Nanobody substitutions against ribosomal protein uL22c from Nitzschia

The target is uL22c, a protein of the large ribosomal subunit in the chloroplast of the diatom Nitzschia. The site is a mostly helical surface, bordered by strand and loop residues, and the binder is a 121-residue nanobody (VHH). All structures and outcomes here are computed predictions, with no measurements behind them.

Target sequence: MKKLKKSTFTIKYIKMSPYKLRRVANQLKNCSYKQALKILEFSSYRAAFPLWKTLNSFVSNIIYQQNIKVDNIFIEQIFINEGPKQKKFRIASRGRIHKILKSTSHITMTLKYNI

Starting nanobody: QVQLVETGGGSVQAGDSLTLSCAASERTFSLILMGWYRQVPGKEREPVAALPSLFGITNYADSVEGRFTISRDNAKNTMYLRMSSLKPEDTAVYYCAAIVLRSFYELEQYWGQGTQVTVSS

In silico complex, binder last:
Amino acid sequence: MKKLKKSTFTIKYIKMSPYKLRRVANQLKNCSYKQALKILEFSSYRAAFPLWKTLNSFVSNIIYQQNIKVDNIFIEQIFINEGPKQKKFRIASRGRIHKILKSTSHITMTLKYNI
Amino acid sequence: QVQLVETGGGSVQAGDSLTLSCAASERTFSLILMGWYRQVPGKEREPVAALPSLFGITNYADSVEGRFTISRDNAKNTMYLRMSSLKPEDTAVYYCAAIVLRSFYELEQYWGQGTQVTVSS
């Protein structure tokens, strides 16, 4: 009897805004691992690379723990939460210091697979 | 085409330390994860420690957490497992494993031949 398993993973503090990540991540919902890789390979958005890294990191963890074939892995859910903003300081004209806030994000994926 | 060679196994006394090495014979920039499994005769192979190359946190089995440390020397393409405070229960064949991205869509797992670790009381 095949058993359906789900694993949920989160990577925190990605240095990219949730908006930029969501526009690519939304295309990955309900895709197989292989379909998702094709979407990420052909995407022109910069957000494709952090999502590619995240997806492969999570899938490799499943393969390591469960020893299963990659074509059995499916993205059931993916969402992006806002992380804390990073404070940056730049020296502006006449020696003034400007505070700049850079967005961060948390990527969460639920992957389902059969054992 | 990835070959993994484990070294550093042997016999030691309980409480001793031992360091295992795993050298990868091929330079692949698509190395996604390297890790160690161990197998006691009559039991299934179990994960011990893993070191992701991309995002992720080093992962240890509960039974070895705090005693074992996994690390990697990227210049030598070599992974290490430092095993401290060894117990007789740690006696097993230790296997190095690597997960690589061979092409756009192929994650494949490769195994070493294993190295015996024996811990006497």

Numbering runs sequentially along each chain, without an antibody numbering scheme. In the starting model, the binder's framework surrounds target Y64, CDR1 lies against target N56, S60 and Y64, CDR2 reaches the region around target K53, and CDR3 extends toward target L37 and E41. Each variant is built on the current lead and compared with it, beginning with the starting nanobody.

1. F55R changes a CDR2 phenylalanine that rests against target I11, I14, P50, K53 and T54. The predicted effect is strongly negative, and the variant has no reliable placement on the target. This patch is largely nonpolar, so arginine probably gives up good packing while bringing a positive charge close to target K53.

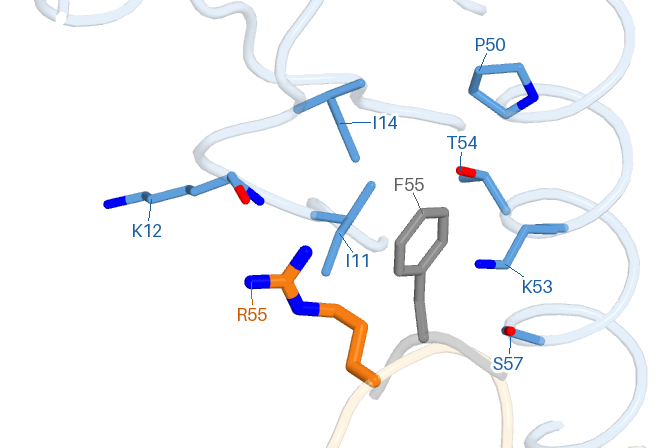
F55R overlaid on the earlier design's pose near target I11, I14, P50, K53 and T54, with the old side chain gray, the new one orange and target residues blue. Throughout, dashed lines are the polar contacts of just the one model drawn; the text follows the consensus of the predictions, so the two can differ.

2. I32L, L33R and L54A come together. In CDR1, I32 touches target N56 and S60 and L33 touches target S60 and Y64, while L54 in CDR2 lies against target W52, K53 and N56. The predicted effect is neutral, and the lead stays. The binder docks differently, however: its R33 meets target E41, L32 has no consistent partner, and A54 only grazes target Y33 and N56. With the geometry changed, this says little about whether the original arrangement tolerates these substitutions.

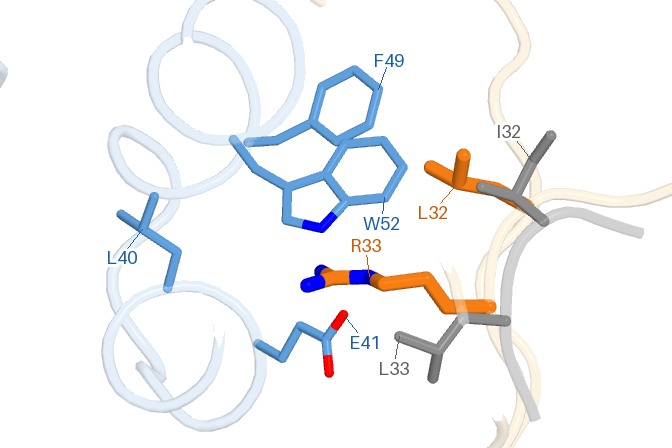
L33R and I32L near target L40, E41, F49 and W52, with the old binder overlaid on the new pose.

3. G35V and I99E alter a CDR1 glycine that just brushes target Y64 and a CDR3 isoleucine that sits against target S60, I63 and Y64. Together they have a strongly negative predicted effect. No dependable complex emerges. Valine may crowd the target tyrosine, and glutamate would put a charge on a mostly hydrophobic surface, but the two explanations cannot be separated here.

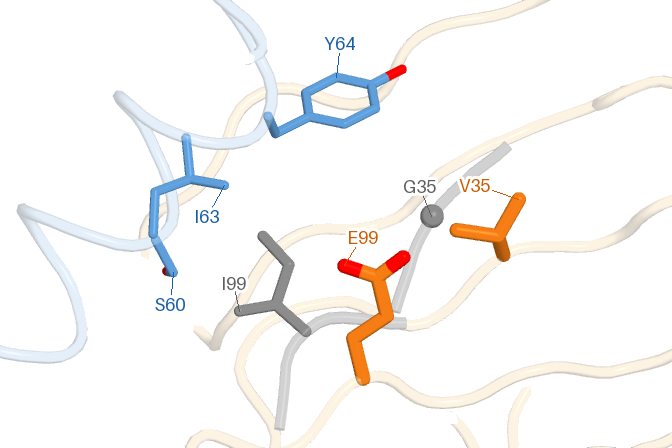
I99E and G35V with target S60, I63 and Y64.

4. G35L, L54I and L101I span all three CDRs. G35 lies at the edge of target Y64, L54 contacts target W52, K53 and N56, and L101 also leans on target W52. The predicted effect is sharply negative, with the docking left uncertain. Both leucine-to-isoleucine swaps keep the hydrophobicity but move the branch nearer the backbone, which could spoil the fit around the target tryptophan. The added bulk at binder position 35 is another plausible cause.

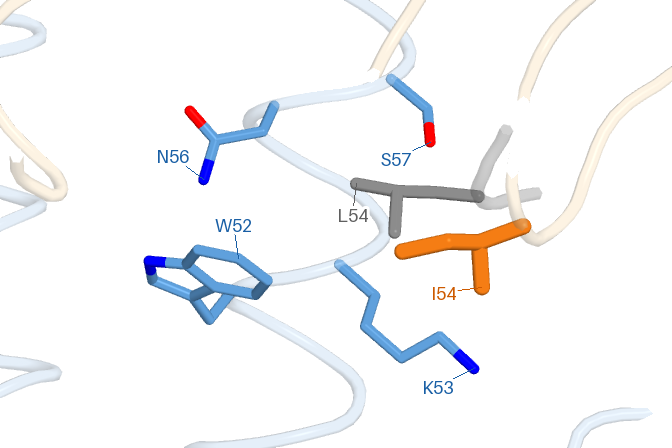
L54I overlaid on the earlier design's pose, with target W52, K53, N56 and S57.

5. L33E, I99V and F104K replace the leucine on target S60 and Y64, the isoleucine on target S60, I63 and Y64, and a CDR3 phenylalanine against target E41. For this trio the predicted effect is strongly negative. The model finds no convincing binding mode, so there is no evidence that the new lysine pairs with target E41. A glutamate buried beside target Y64 could be costly, though no single substitution can be blamed.

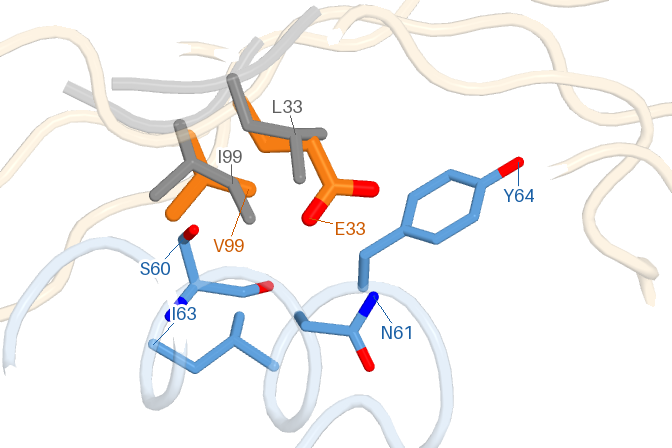
I99V and L33E overlaid on the earlier design's pose, with target S60, N61, I63 and Y64.

6. G35N changes only the glycine that skims target Y64. Its predicted effect is negative. The binder shifts, and its N35 forms a hydrogen bond to the backbone of target E41. Meanwhile the backbones of binder W36 and V48 lose their hydrogen bonds to target Y64, and binder L54 comes off target W52. The likely reading is that the original arrangement has little room for a side chain here, and the new bond does not repay the displacement.

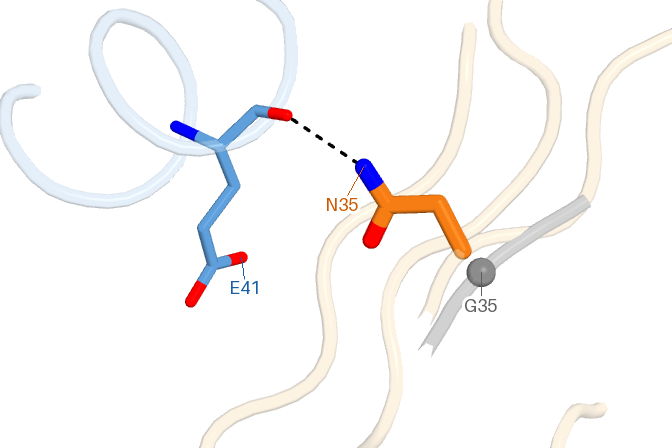
G35N with target E41, the old binder overlaid on the new pose.

7. L33Q and Y105N remove the leucine against target S60 and Y64 and a CDR3 tyrosine that lies on target L37 and K38 and hydrogen-bonds to target E41. The pair has a negative predicted effect, and its position on the target is unresolved. Both substitutions trade packing surface for a polar amide, which may weaken two separate parts of the interface at once.

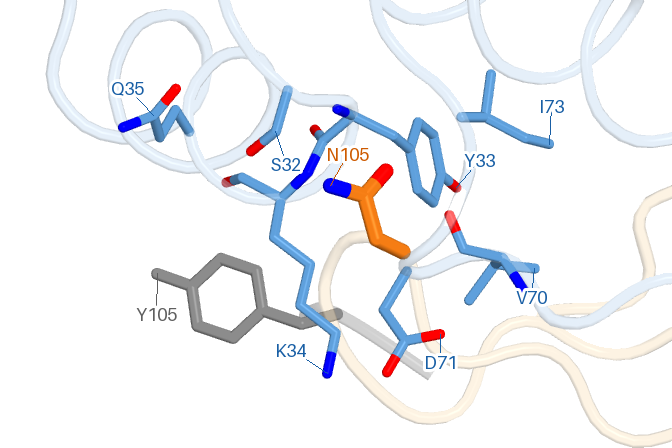
Y105N overlaid on the earlier design's pose, with target residues including Y33, K34 and Q35.

8. L33F and N59S change the same CDR1 leucine, next to target S60 and Y64, and a CDR2 asparagine in light contact with target N61 and Q65. Here the predicted effect is strongly negative. No trustworthy docking results. Phenylalanine is hydrophobic like leucine, but its rigid ring may be too large for the space beside target Y64. A contribution from the serine cannot be excluded.

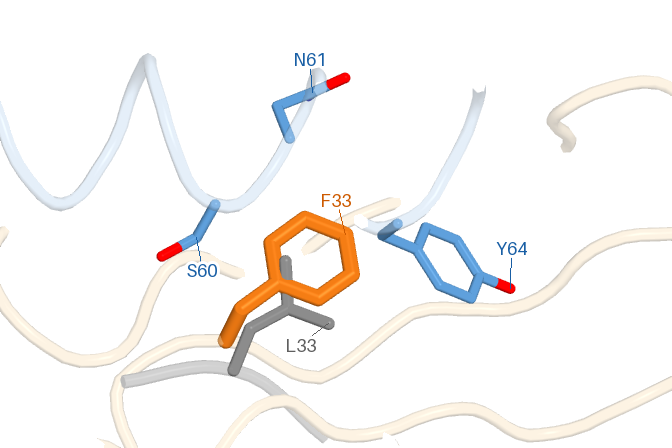
L33F with target S60, N61 and Y64.

9. G35W puts tryptophan in place of the glycine bordering target Y64. The predicted effect comes out negative, and the binder has no well-defined placement. Since both a polar and an aromatic side chain do poorly here as single substitutions, lack of space is a likelier explanation than polarity.

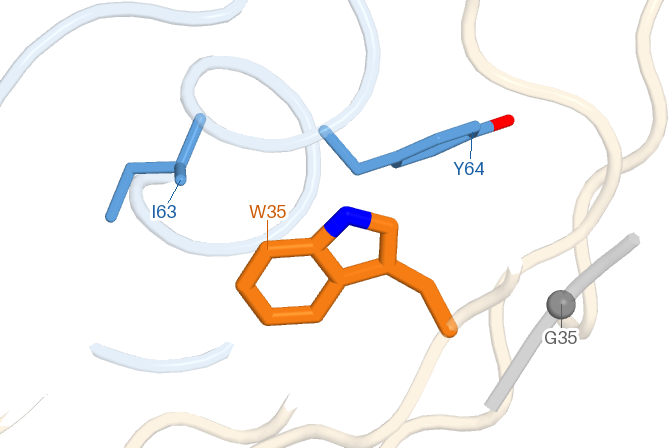
G35W with target I63 and Y64.

10. N59W enlarges the CDR2 asparagine that lightly touches target N61 and Q65. This has a negative predicted effect. The tryptophan does settle against target Y64 and Q65, but the backbone hydrogen bond from binder V48 to target Y64 disappears. The extra packing seems to come at the expense of the framework's fit around that tyrosine.

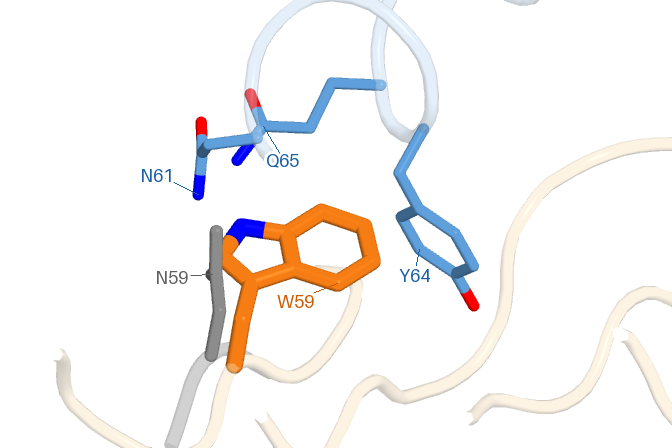
N59W with target N61, Y64 and Q65.

11. I32T changes the CDR1 isoleucine resting on target N56 and S60. The predicted effect is positive, and this variant becomes the current lead. Binder T32 now hydrogen-bonds to target S60. Threonine keeps the branched shape of isoleucine while adding a hydroxyl, which probably suits these polar neighbors better than a pure hydrocarbon does.

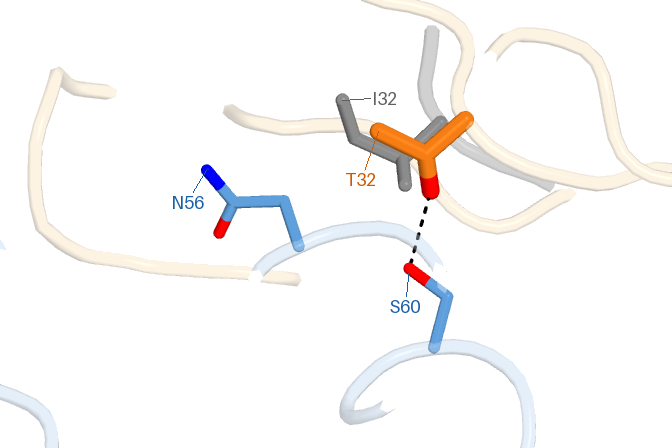
I32T with target N56 and S60.

12. F104Y adds a hydroxyl to the CDR3 phenylalanine, which in the current lead contacts target L37, E41 and W52. The predicted effect is neutral, so the substitution is not kept. The tyrosine makes only a glancing contact with target K34. Losing the earlier packing at no evident cost suggests that this position contributes little.

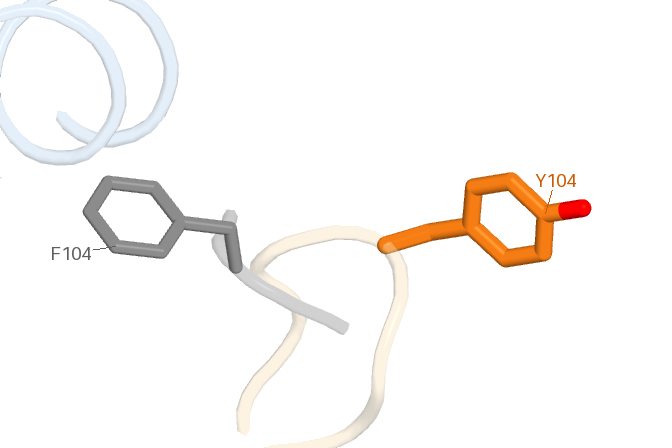
F104Y with the old binder overlaid on the new pose and no target residue close enough to be drawn.

13. P52L, I99V and Q109L are combined. P52 in CDR2 has no consistent target contact, I99 lies against target S60, I63 and Y64, and Q109 in CDR3 grazes target I63 and Y64. Their joint predicted effect is positive, and all three enter the current lead. Binder L52 meets target N61, V99 keeps the contact with target S60, and L109 nestles against target I63 and N67. Binder P47 also gains contact with target Q65, and the backbone of binder L54 hydrogen-bonds to target K53. Leucine at 109 may cover target I63 as the smaller valine withdraws from it, but the credit belongs to the set. I99V also appears in variant 5, so its outcome evidently depends on what accompanies it.

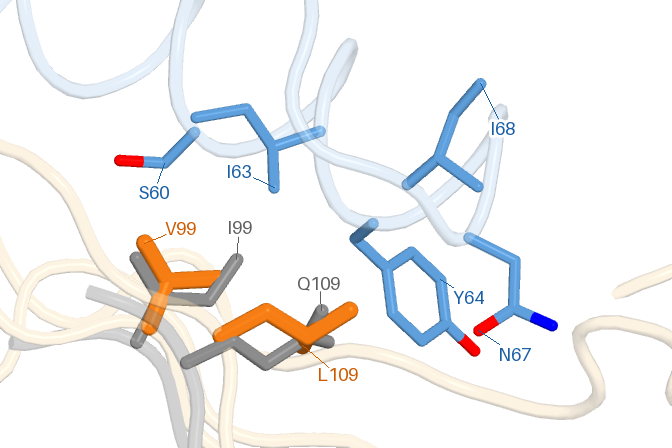
I99V and Q109L with target S60, I63, Y64, N67 and I68.

14. S53V and L54F change neighbors in CDR2. Binder S53 has no regular target partner, while L54 lies on target W52 and K53 and hydrogen-bonds to that lysine through its backbone. The predicted effect is positive, making this the current lead. Binder V53 still has no steady contact, and F54 covers the same target residues, without the backbone bond. An aromatic ring may fit the tryptophan and the lysine's hydrocarbon stem better, or valine may help shape the loop. The contacts alone do not explain the gain.

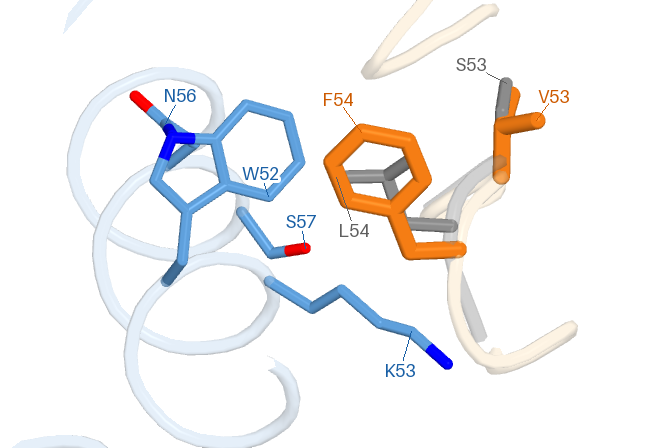
L54F and S53V with target W52, K53, N56 and S57.

15. Y105K replaces the tyrosine that sits on target L37 and K38 and hydrogen-bonds to target E41. The result is a neutral predicted effect, and the lead is unchanged. The lysine lies against target E41 and forms a salt bridge with it, while binder L107 gains contact with target Y33. These interactions apparently just make up for the ones lost.

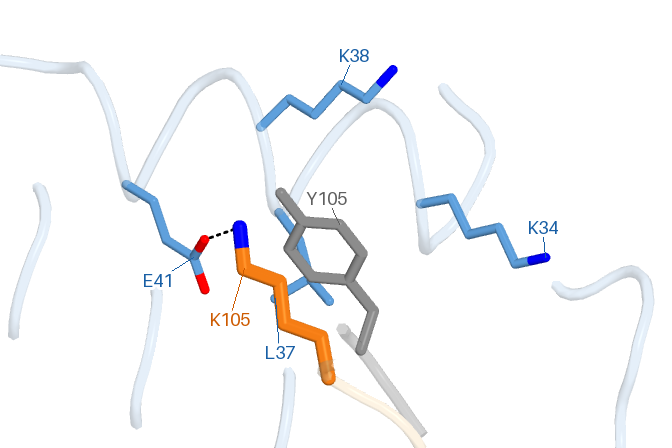
Y105K with target K34, L37, K38 and E41.

16. Y105H puts a smaller ring in place of that tyrosine, again beside target L37, K38 and E41. The predicted effect is essentially neutral, and the lead keeps tyrosine. Histidine only brushes target Y33, K34, L37 and E41. Because neither the tyrosine's hydrogen bond nor the lysine's salt bridge is needed to hold level, this edge of the interface looks fairly permissive.

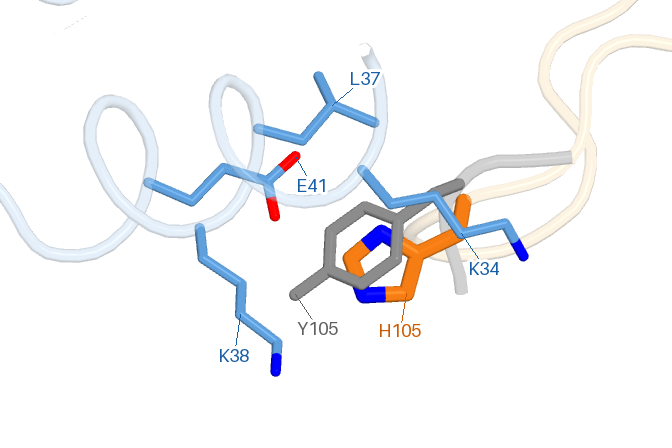
Y105H with target K34, L37, K38 and E41.

17. N59G removes the side chain that skims target N61 and Q65. Its predicted effect is neutral, so it is not carried forward. Glycine has no lasting target contact, and binder L52 picks up target S57. The asparagine appears dispensable, which suggests that the trouble with tryptophan in variant 10 is the added bulk.

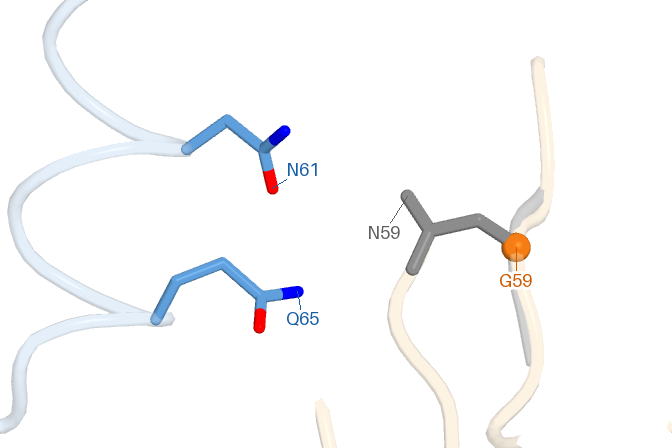
N59G with target N61 and Q65.

18. F55M and V99A alter the phenylalanine now lying on target I11, K53, T54 and S57 and the valine against target S60. The predicted effect is negative, and the lead stands. Methionine reaches the same target residues, while alanine scarcely reaches target S60. Binder L52, L101 and F104 gain contacts with target N61, N56 and E41, respectively, without making up the difference. A flexible methionine may fill the patch less well than a flat ring, or alanine may leave a gap, and both could be true.

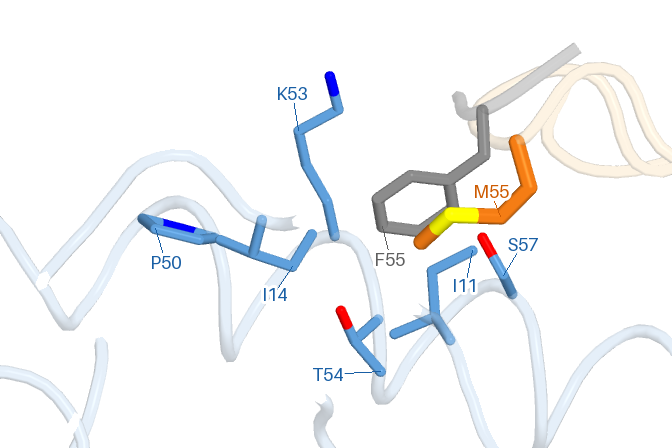
F55M with target I11, I14, P50, K53, T54 and S57.

The best design overall is variant 14, which carries I32T, P52L, S53V, L54F, I99V and Q109L. Its predicted effect relative to the start is strongly positive, and its interface is modelled with confidence.

Final nanobody: QVQLVETGGGSVQAGDSLTLSCAASERTFSLTLMGWYRQVPGKEREPVAALLVFFGITNYADSVEGRFTISRDNAKNTMYLRMSSLKPEDTAVYYCAAVVLRSFYELELYWGQGTQVTVSS

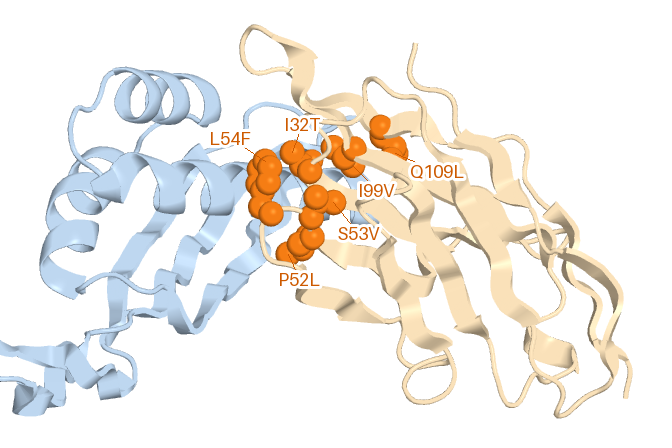
The final complex, with the target pale blue, the binder pale orange and the side chains that differ from the start as orange spheres.

The predictions favor a binder that fits closely around target Y64. The backbones of binder W36, V48 and A49 hydrogen-bond to that tyrosine, binder Y37 bonds to its backbone, and binder L33, Y37, P47 and A50 enclose it. They favor keeping glycine at binder position 35 and leucine at 33, although 33 is only ever changed alongside other positions.

Along the same target helix, the models prefer a small hydrogen-bonding threonine at binder position 32 facing target S60, with aliphatic side chains at 99, 107 and 109 covering target V59, S60 and I63. In CDR2 they favor phenylalanine at 55 on the patch around target I11, K53 and T54, and phenylalanine at 54, which joins binder L101 against target W52. Of the retained substitutions, only I32T has a predicted benefit shown on its own.

Binder positions 104 and 105 appear more forgiving, as does shrinking 59. The predictions argue against arginine at 55, added bulk at 35 or 59, and, less certainly, acidic side chains at 33 or 99. Above all, they disfavor new contacts that cost the framework its hydrogen bonds to target Y64.